# Fitting a minibinder to a greasy patch with charged neighbours

How can a small protein cover a patch of methionine, leucine, isoleucine and phenylalanine while accommodating the charged side chains beside it? Nonpolar groups benefit from burial, whereas charges need water or a partner. This is the problem posed by a largely helical site on the target, a Nitrososphaera output domain-containing protein.

Target sequence: MFVSLYSDTPPMESKPHRGQRRQQQAIADAILANIKEIFGWNVYDMMTRKIMENYLNNKIDIRTAIVEHPAVFERAFIGLIGPLGEKFLADVCEKVQSELDLDQSTRYSKAGDLAKYIRTASNSSSAA

Starting binder, 64 residues: MSEFYERLGEADLTSEEIFDAIIEYLRRLIAEAIRRGKPYSDEERLELYREGAEAYDEIIRRRA

In silico complex, binder last:
Amino acid sequence: MFVSLYSDTPPMESKPHRGQRRQQQAIADAILANIKEIFGWNVYDMMTRKIMENYLNNKIDIRTAIVEHPAVFERAFIGLIGPLGEKFLADVCEKVQSELDLDQSTRYSKAGDLAKYIRTASNSSSAA
Amino acid sequence: MSEFYERLGEADLTSEEIFDAIIEYLRRLIAEAIRRGKPYSDEERLELYREGAEAYDEIIRRRA
Repeated sequence: MFVSLYSDTPPMESKPHRGQRRQQQAIADAILANIKEIFGWNVYDMMTRKIMENYLNNKIDIRTAIVEHPAVFERAFIGLIGPLGEKFLADVCEKVQSELDLDQSTRYSKAGDLAKYIRTASNSSSAA
Repeated sequence: MSEFYERLGEADLTSEEIFDAIIEYLRRLIAEAIRRGKPYSDEERLELYREGAEAYDEIIRRRA
């Protein structure tokens, strides 16, 4: 009847180590570079401006949002673009995975996956 | 470039209003295709968005 203390402890959100943090920043930079490549500078500027204004209260930059609040960035991007934003992020993450030679076990499949994608990608591939 | 994008470039609108109009136009195209029973494929939807982004870029460039 008594549940073990260890089995009831939810996984803590992992705190990135210094190397892991730099890998997460590299992933965020690659995500943004690919979004800019797809949409071009003028669209990219307007997209990021609207995300910062409407979802981030102009308090943090877009790169920091991806690293520290990926679910918020993901929701903002999909909210701005619509449901197709999920497809854009999947394509972007696939390109990032190839560009940075990230572990194949790391995948973005659907809305809600970005935080796990970044955490998993920085854990698995940056172990070297 | 479609007639919509040409007319949009001539309108007295801000850059943000142009951006929002393009997003709305693309969503309506996609919804209409579904309503007609001939939905766009994933590749076709991505291409529609790419075309919209190019149109936005051209409009903003001409205004500079």

Every structure and outcome here is computed, and none comes from a binding experiment. Each trial edits the running best, initially the starting binder, which meets the target through its second and third helices.

## Trial 1: R45M and Y49F

On the binder's third helix, R45 rests against target L84, while Y49 touches target I81, L84 and F88 and hydrogen-bonds to the I81 backbone. What happens when both become nonpolar?

Result: The pair is predicted to destabilize the complex greatly, leaving no reliable binding geometry. Phenylalanine lacks tyrosine's hydroxyl, so a lost hydrogen bond may contribute, as may the lost charge at position 45.

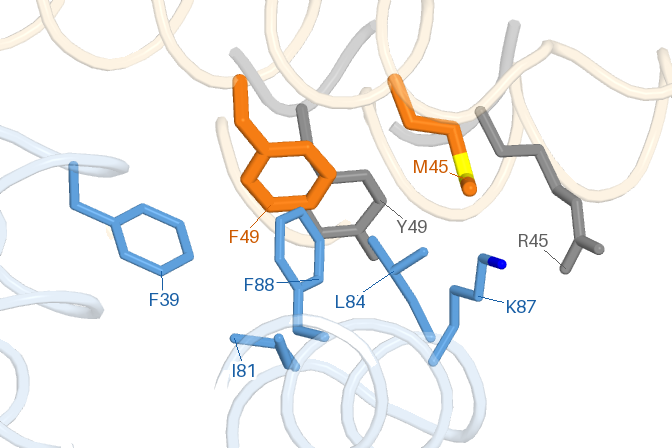
Y49F and R45M near target I81, L84 and F88, with old side chains gray, new ones orange and target residues blue. Dashes in these pictures mark polar contacts in a single prediction; the text follows the consensus of the predictions, so the two can differ.

## Trial 2: F19Y and A53E

F19, on the binder's second helix, nestles among target M46, M47, K50 and L80. A53, on the third, touches target F39. How do an added hydroxyl and an acid fare?

Result: They are predicted to destabilize the complex severely. The binder's placement becomes uncertain, perhaps because both edits bring polar groups into greasy surroundings.

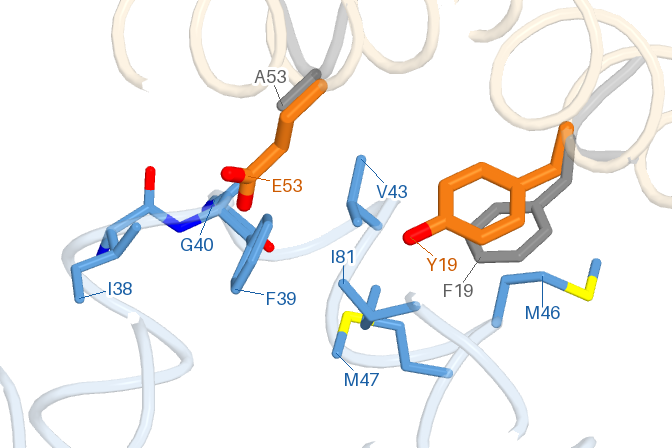
F19Y and A53E, overlaid on the earlier design's pose, near target F39, M46 and M47.

## Trial 3: F19L and D42Y

Leucine replaces the binder ring lying against target M46, M47, K50 and L80. Tyrosine replaces D42, a third-helix residue with no consistent target contact. What does this exchange do?

Result: A large destabilization is predicted, with no dependable arrangement of the two proteins. Leucine may fill the space less well than phenylalanine, though D42Y could also matter.

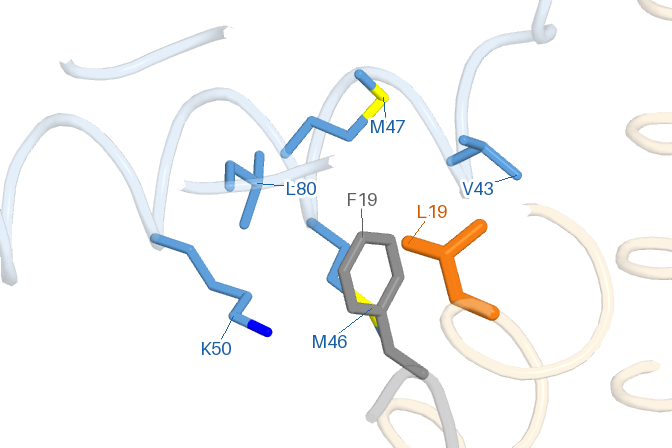
F19L among target M46, M47, K50 and L80.

## Trial 4: Y49A and A53K

Binder Y49, which spans target I81, L84 and F88, shrinks to alanine, while A53, beside target F39, grows into lysine. How does redistributing bulk affect the fit?

Result: It is predicted to destabilize the complex strongly. A49 reaches only target F88, and the backbone hydrogen bond disappears. K53 touches target F39 and V43, but binder I60 leaves target N42. The lysine's extra reach probably cannot repay these losses.

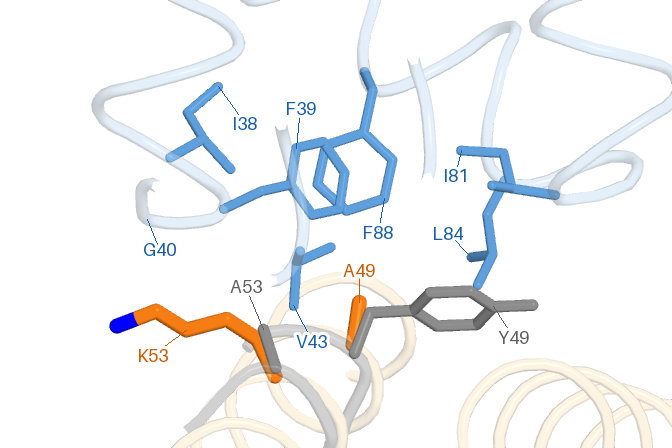
Y49A and A53K with target F39, V43, I81 and F88.

## Trial 5: E16R and F19Y

On the binder's second helix, E16 touches target M46 and forms a salt bridge with target K50. F19 shares both partners. What follows from reversing the charge and adding a hydroxyl to the ring?

Result: The edits are predicted to destabilize the complex sharply, and no trustworthy placement emerges. Arginine may repel target K50, and the hydroxyl may be costly to bury.

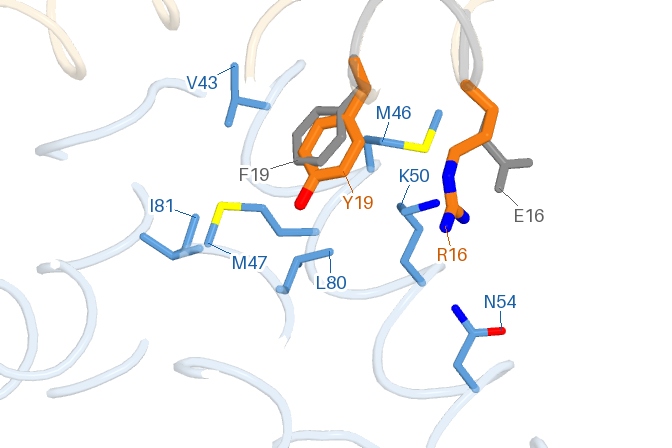
F19Y and E16R, superimposed on the earlier design's pose, beside target M46, M47 and K50.

## Trial 6: E16A and Y56N

Binder E16 contacts target M46 and K50, and Y56, on the third helix, covers target N42 and V43. How do smaller side chains compare?

Result: Together they are predicted to destabilize the complex greatly, leaving its geometry unresolved. Giving up both a salt bridge and a broad aromatic surface is a plausible cause.

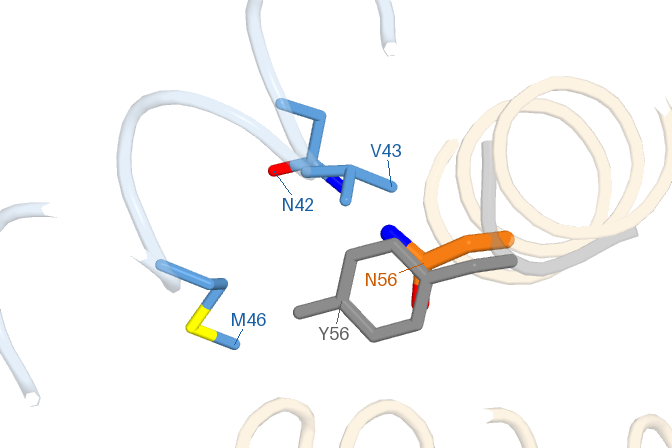
Y56N beside target N42, V43 and M46.

## Trial 7: R27Y and L46K

R27, on the binder's second helix, hydrogen-bonds to the backbone of target L80. L46, on the third, leans on target L84 and F88. What if the first loses a charge and the second gains one?

Result: This is predicted to stabilize the complex, and both edits enter the running best. Y27 lies against target I81 and the loop residue G82, hydrogen-bonding to the latter's backbone. K46 touches target K87 and F88 and forms a salt bridge with D91. Lysine probably suits this border because its carbon chain covers nonpolar surface while its tip reaches the acid, but either edit could supply the gain.

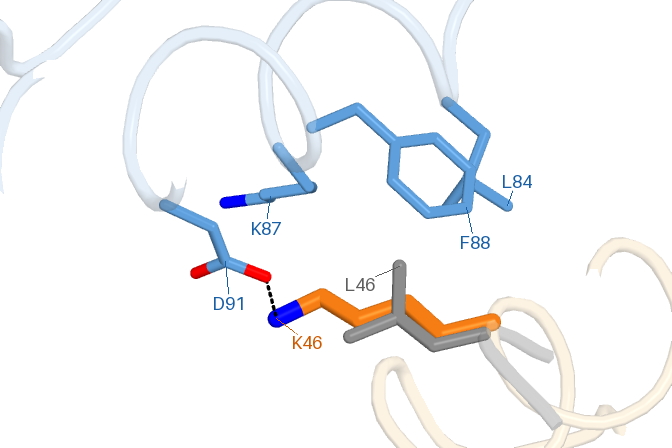
L46K with target L84, K87, F88 and D91.

## Trial 8: D20S and Y27Q

D20, on the binder's second helix, pairs with the charge of target K50, and the new Y27 contacts target I81 and G82. What do smaller, neutral side chains do here?

Result: Predicted stability is about unchanged, so the running best stays. S20 and Q27 only graze those partners, suggesting that the former contacts are dispensable or that the edits offset each other.

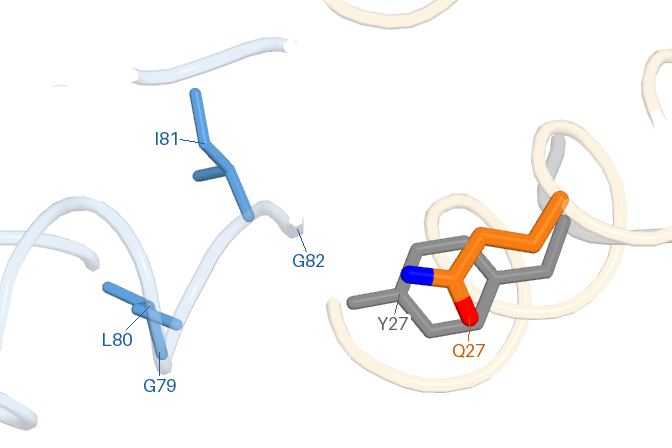
Y27Q beside target L80, I81 and G82.

## Trial 9: I23K and Y49D

I23, on the binder's second helix, touches target I81, as does Y49, which also covers target L84 and F88. How does this patch respond to two charged residues?

Result: They are predicted to destabilize the complex severely, with no credible docking arrangement. Removing the ring and pulling charges out of water are both likely costs.

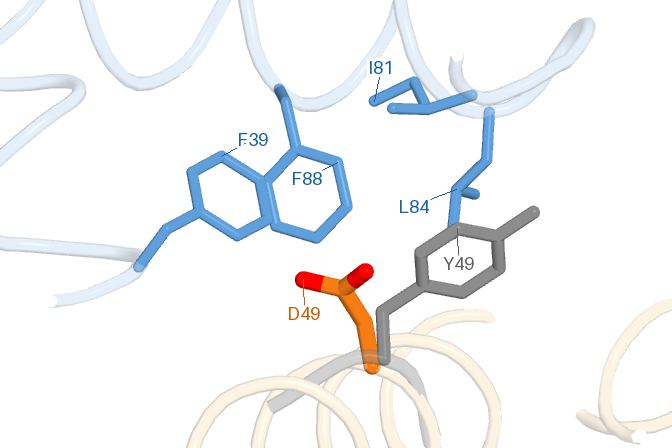
Y49D, overlaid on the earlier design's pose, near target I81, L84 and F88.

## Trial 10: F19L and R45Q

Binder F19, against target M46, M47, K50 and L80, again becomes leucine. R45, against target L84, becomes neutral glutamine. What does this pairing bring?

Result: The prediction is a much less stable complex whose contacts cannot be assigned. F19L now accompanies two large losses, hinting that nonpolar character alone is insufficient there.

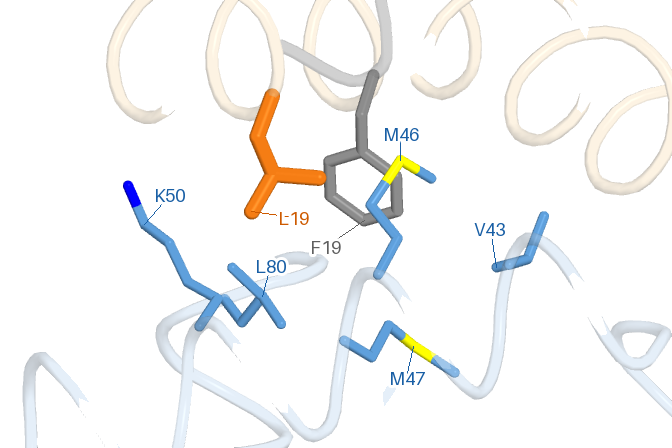
F19L facing target V43, M46, M47 and L80.

## Trial 11: E16M and A53M

Binder E16 contacts target M46 and K50 but also sits near the like charge of target E53. Binder A53 meets target F39. What happens with flexible methionine at both positions?

Result: The pair is predicted to destabilize the complex greatly, and the binder has no well-defined position. Crowding at binder position 53 or loss of the salt bridge could be responsible.

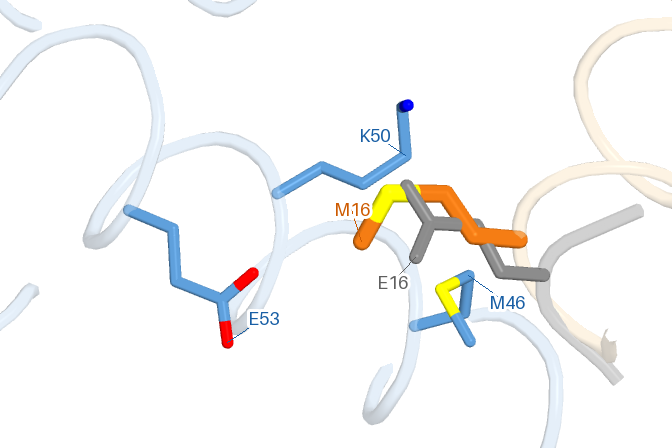
E16M near target M46, K50 and E53.

## Trial 12: E16M and Y27Q

Methionine again replaces the binder acid beside target M46, K50 and E53, while glutamine replaces the tyrosine on target I81 and G82. How does this combination fare?

Result: It is predicted to leave stability roughly the same, and neither edit is kept. M16 retains target M46 without the salt bridge, Q27 skims its partners, and binder K46 gains contact with target L84. Since E16M is tolerated here, A53M seems the likelier cause of the previous loss.

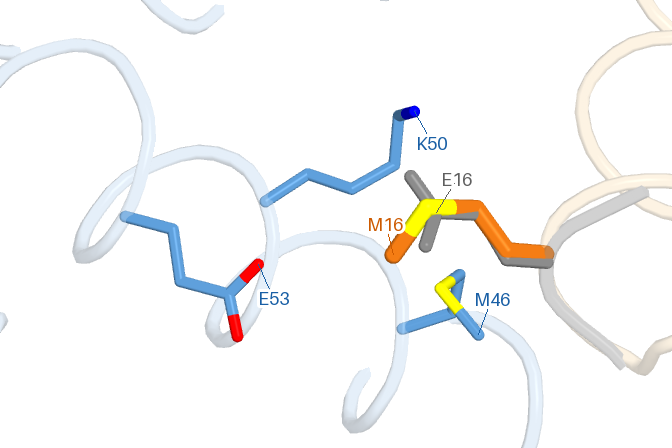
E16M alongside target M46, K50 and E53.

## Trial 13: Y27H and Y49L

Binder Y27 touches target I81 and G82, binder Y49 touches target I81, L84 and F88, and each hydrogen-bonds to the target backbone. What do histidine and leucine offer instead?

Result: These edits are predicted to destabilize the complex strongly. H27 hydrogen-bonds to the backbone of target I81, while L49 meets target F39, L84 and F88 but loses I81. Greasy contact alone may not replace tyrosine's combination of ring and hydroxyl.

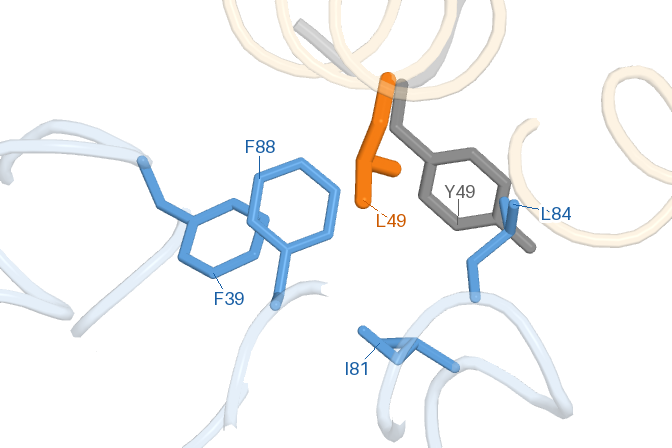
Y49L among target F39, I81, L84 and F88.

## Trial 14: Y27Q and R45K

Binder Y27, on target I81 and G82, becomes glutamine. R45, on target L84, becomes lysine, keeping its charge in a smaller group. Does the balance shift?

Result: The pair is predicted to stabilize the complex, and both edits are carried forward. Q27 only brushes target I81 and G82, and K45 still rests on L84, so the contacts do not explain the gain. The earlier neutral pairings with Y27Q point toward R45K without isolating it.

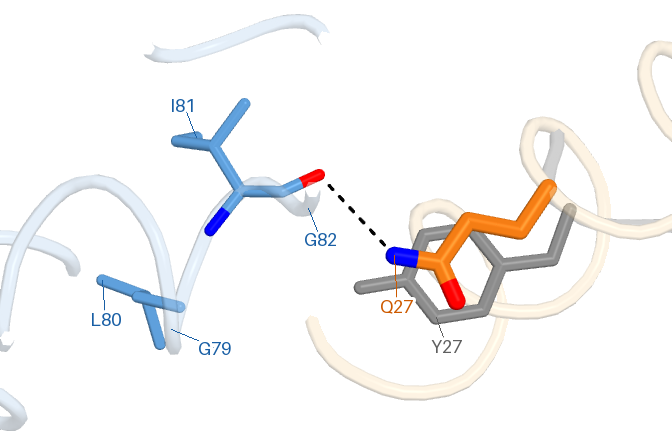
Y27Q next to target G79, L80, I81 and G82.

## Trial 15: K46W and I60T

Binder K46 touches target K87 and F88 and pairs with D91. Farther along the third helix, I60 touches target N42. What comes of a large ring and a small polar residue?

Result: They are predicted to destabilize the complex substantially. W46 contacts target I38, F88 and D91, hydrogen-bonding to the last, and T60 hydrogen-bonds to target N42. Binder Y56 gains target M46, but Y49 stops packing against target I81. That loss and the missing salt bridge may outweigh the additions.

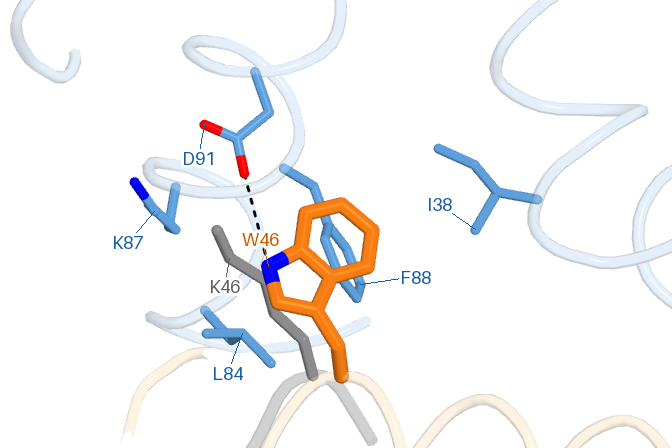
K46W with target I38, K87, F88 and D91.

## Trial 16: Q27N and Y49D

Binder Q27, only lightly touching target I81 and G82, shortens by one carbon. Y49, over target I81, L84 and F88, becomes an acid. How does the complex respond?

Result: A large destabilization is predicted, without a reliable binding mode. As in trial 9, a short, charged aspartate seems poorly matched to this nonpolar patch.

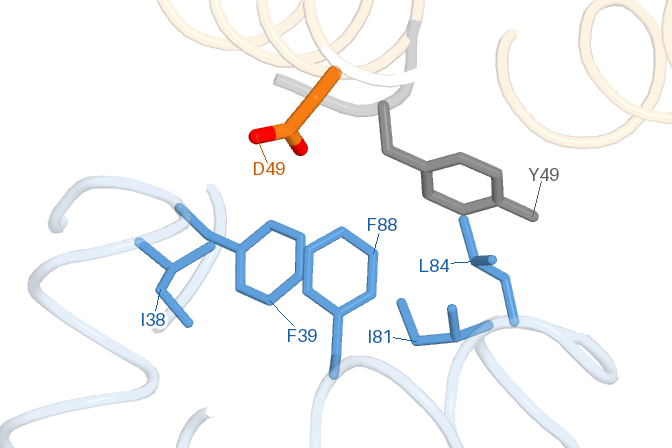
Y49D, superimposed on the earlier design's pose, near target F39, I81, L84 and F88.

## Trial 17: K45M and Y49R

Binder K45 and Y49 both touch target L84, with Y49 also reaching I81 and F88. What if the positive charge moves from position 45 to 49?

Result: The move is predicted to destabilize the complex greatly. M45 keeps target L84, which binder L26 and I30 now touch too, and Y56 gains target M46. R49 meets target F39 and F88 and forms a salt bridge with D91, while binder K46 loses target K87, F88 and D91. Arginine appears to take over an existing charge pair while sacrificing the hydrogen bond to target I81.

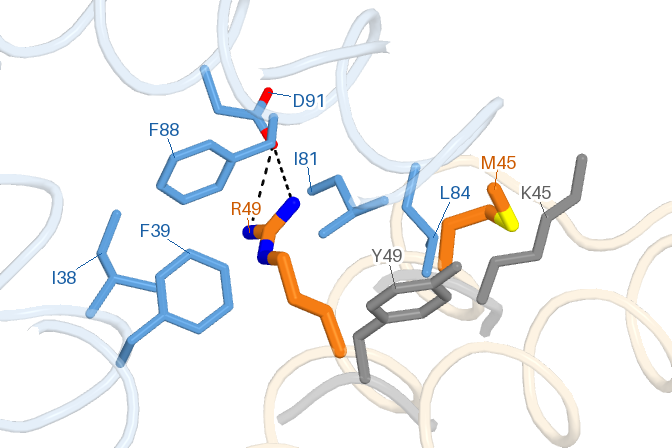
Y49R and K45M near target F39, L84, F88 and D91.

## Trial 18: F19R and D42Y

Binder F19 sits among target M46, M47, K50 and L80, and D42 now forms a salt bridge with target K87. What happens when a ring becomes a charge and a charge becomes a ring?

Result: The edits are predicted to destabilize the complex severely, leaving the binder's placement in doubt. Arginine probably suits the greasy surface and nearby lysine poorly, and tyrosine cannot preserve the salt bridge.

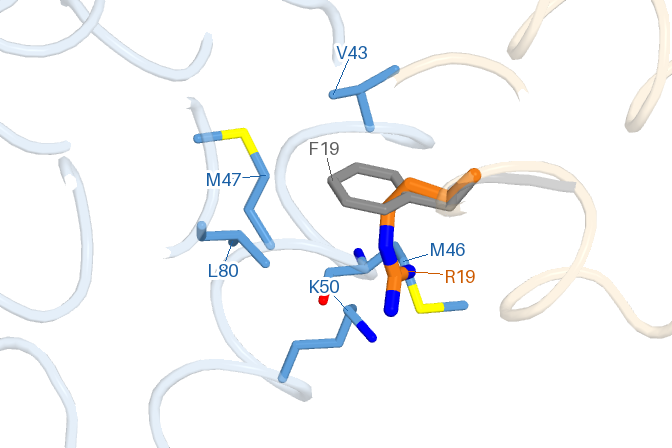
F19R, overlaid on the earlier design's pose, among target M46, M47, K50 and L80.

## What the predictions favor

The overall best design comes from trial 14. It carries R27Q, R45K and L46K relative to the start and is predicted to form a far more stable complex.

Final sequence: MSEFYERLGEADLTSEEIFDAIIEYLQRLIAEAIRRGKPYSDEEKKELYREGAEAYDEIIRRRA

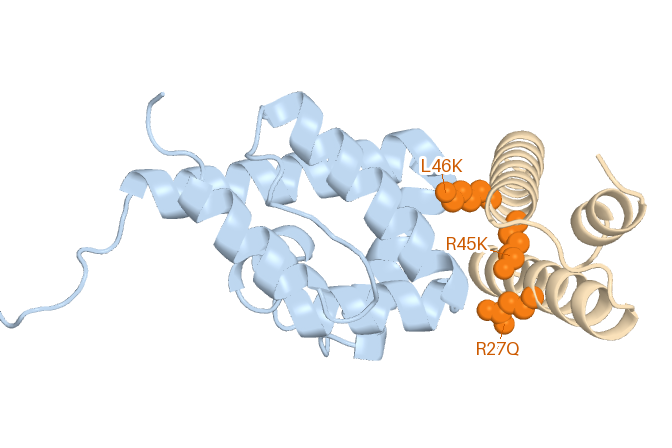
The whole final complex, with the target pale blue, the binder pale orange and side chains that differ from the start as orange spheres.

The predictions favor two aromatic anchors on the binder: F19 against target M46, M47, K50 and L80, and Y49 against target I81, L84 and F88, with a hydrogen bond to the I81 backbone. Every variant replacing either fares far worse, although each also carries a second edit.

Around these anchors, the favored binder has K45 against target L84, K46 paired with target D91, and D42 paired with target K87. It keeps a small A53 against target F39, with Y56, D57 and I60 gathered around target N42. Binder positions 16, 20 and 27 seem more forgiving: in some pairings, either salt bridge to target K50 can go, and position 27 needs little contact.

The predictions argue against charged or smaller residues at the anchors, adding or removing a hydroxyl on their rings, bulk at binder position 53, and new contacts gained at the expense of those made by K46 and Y49.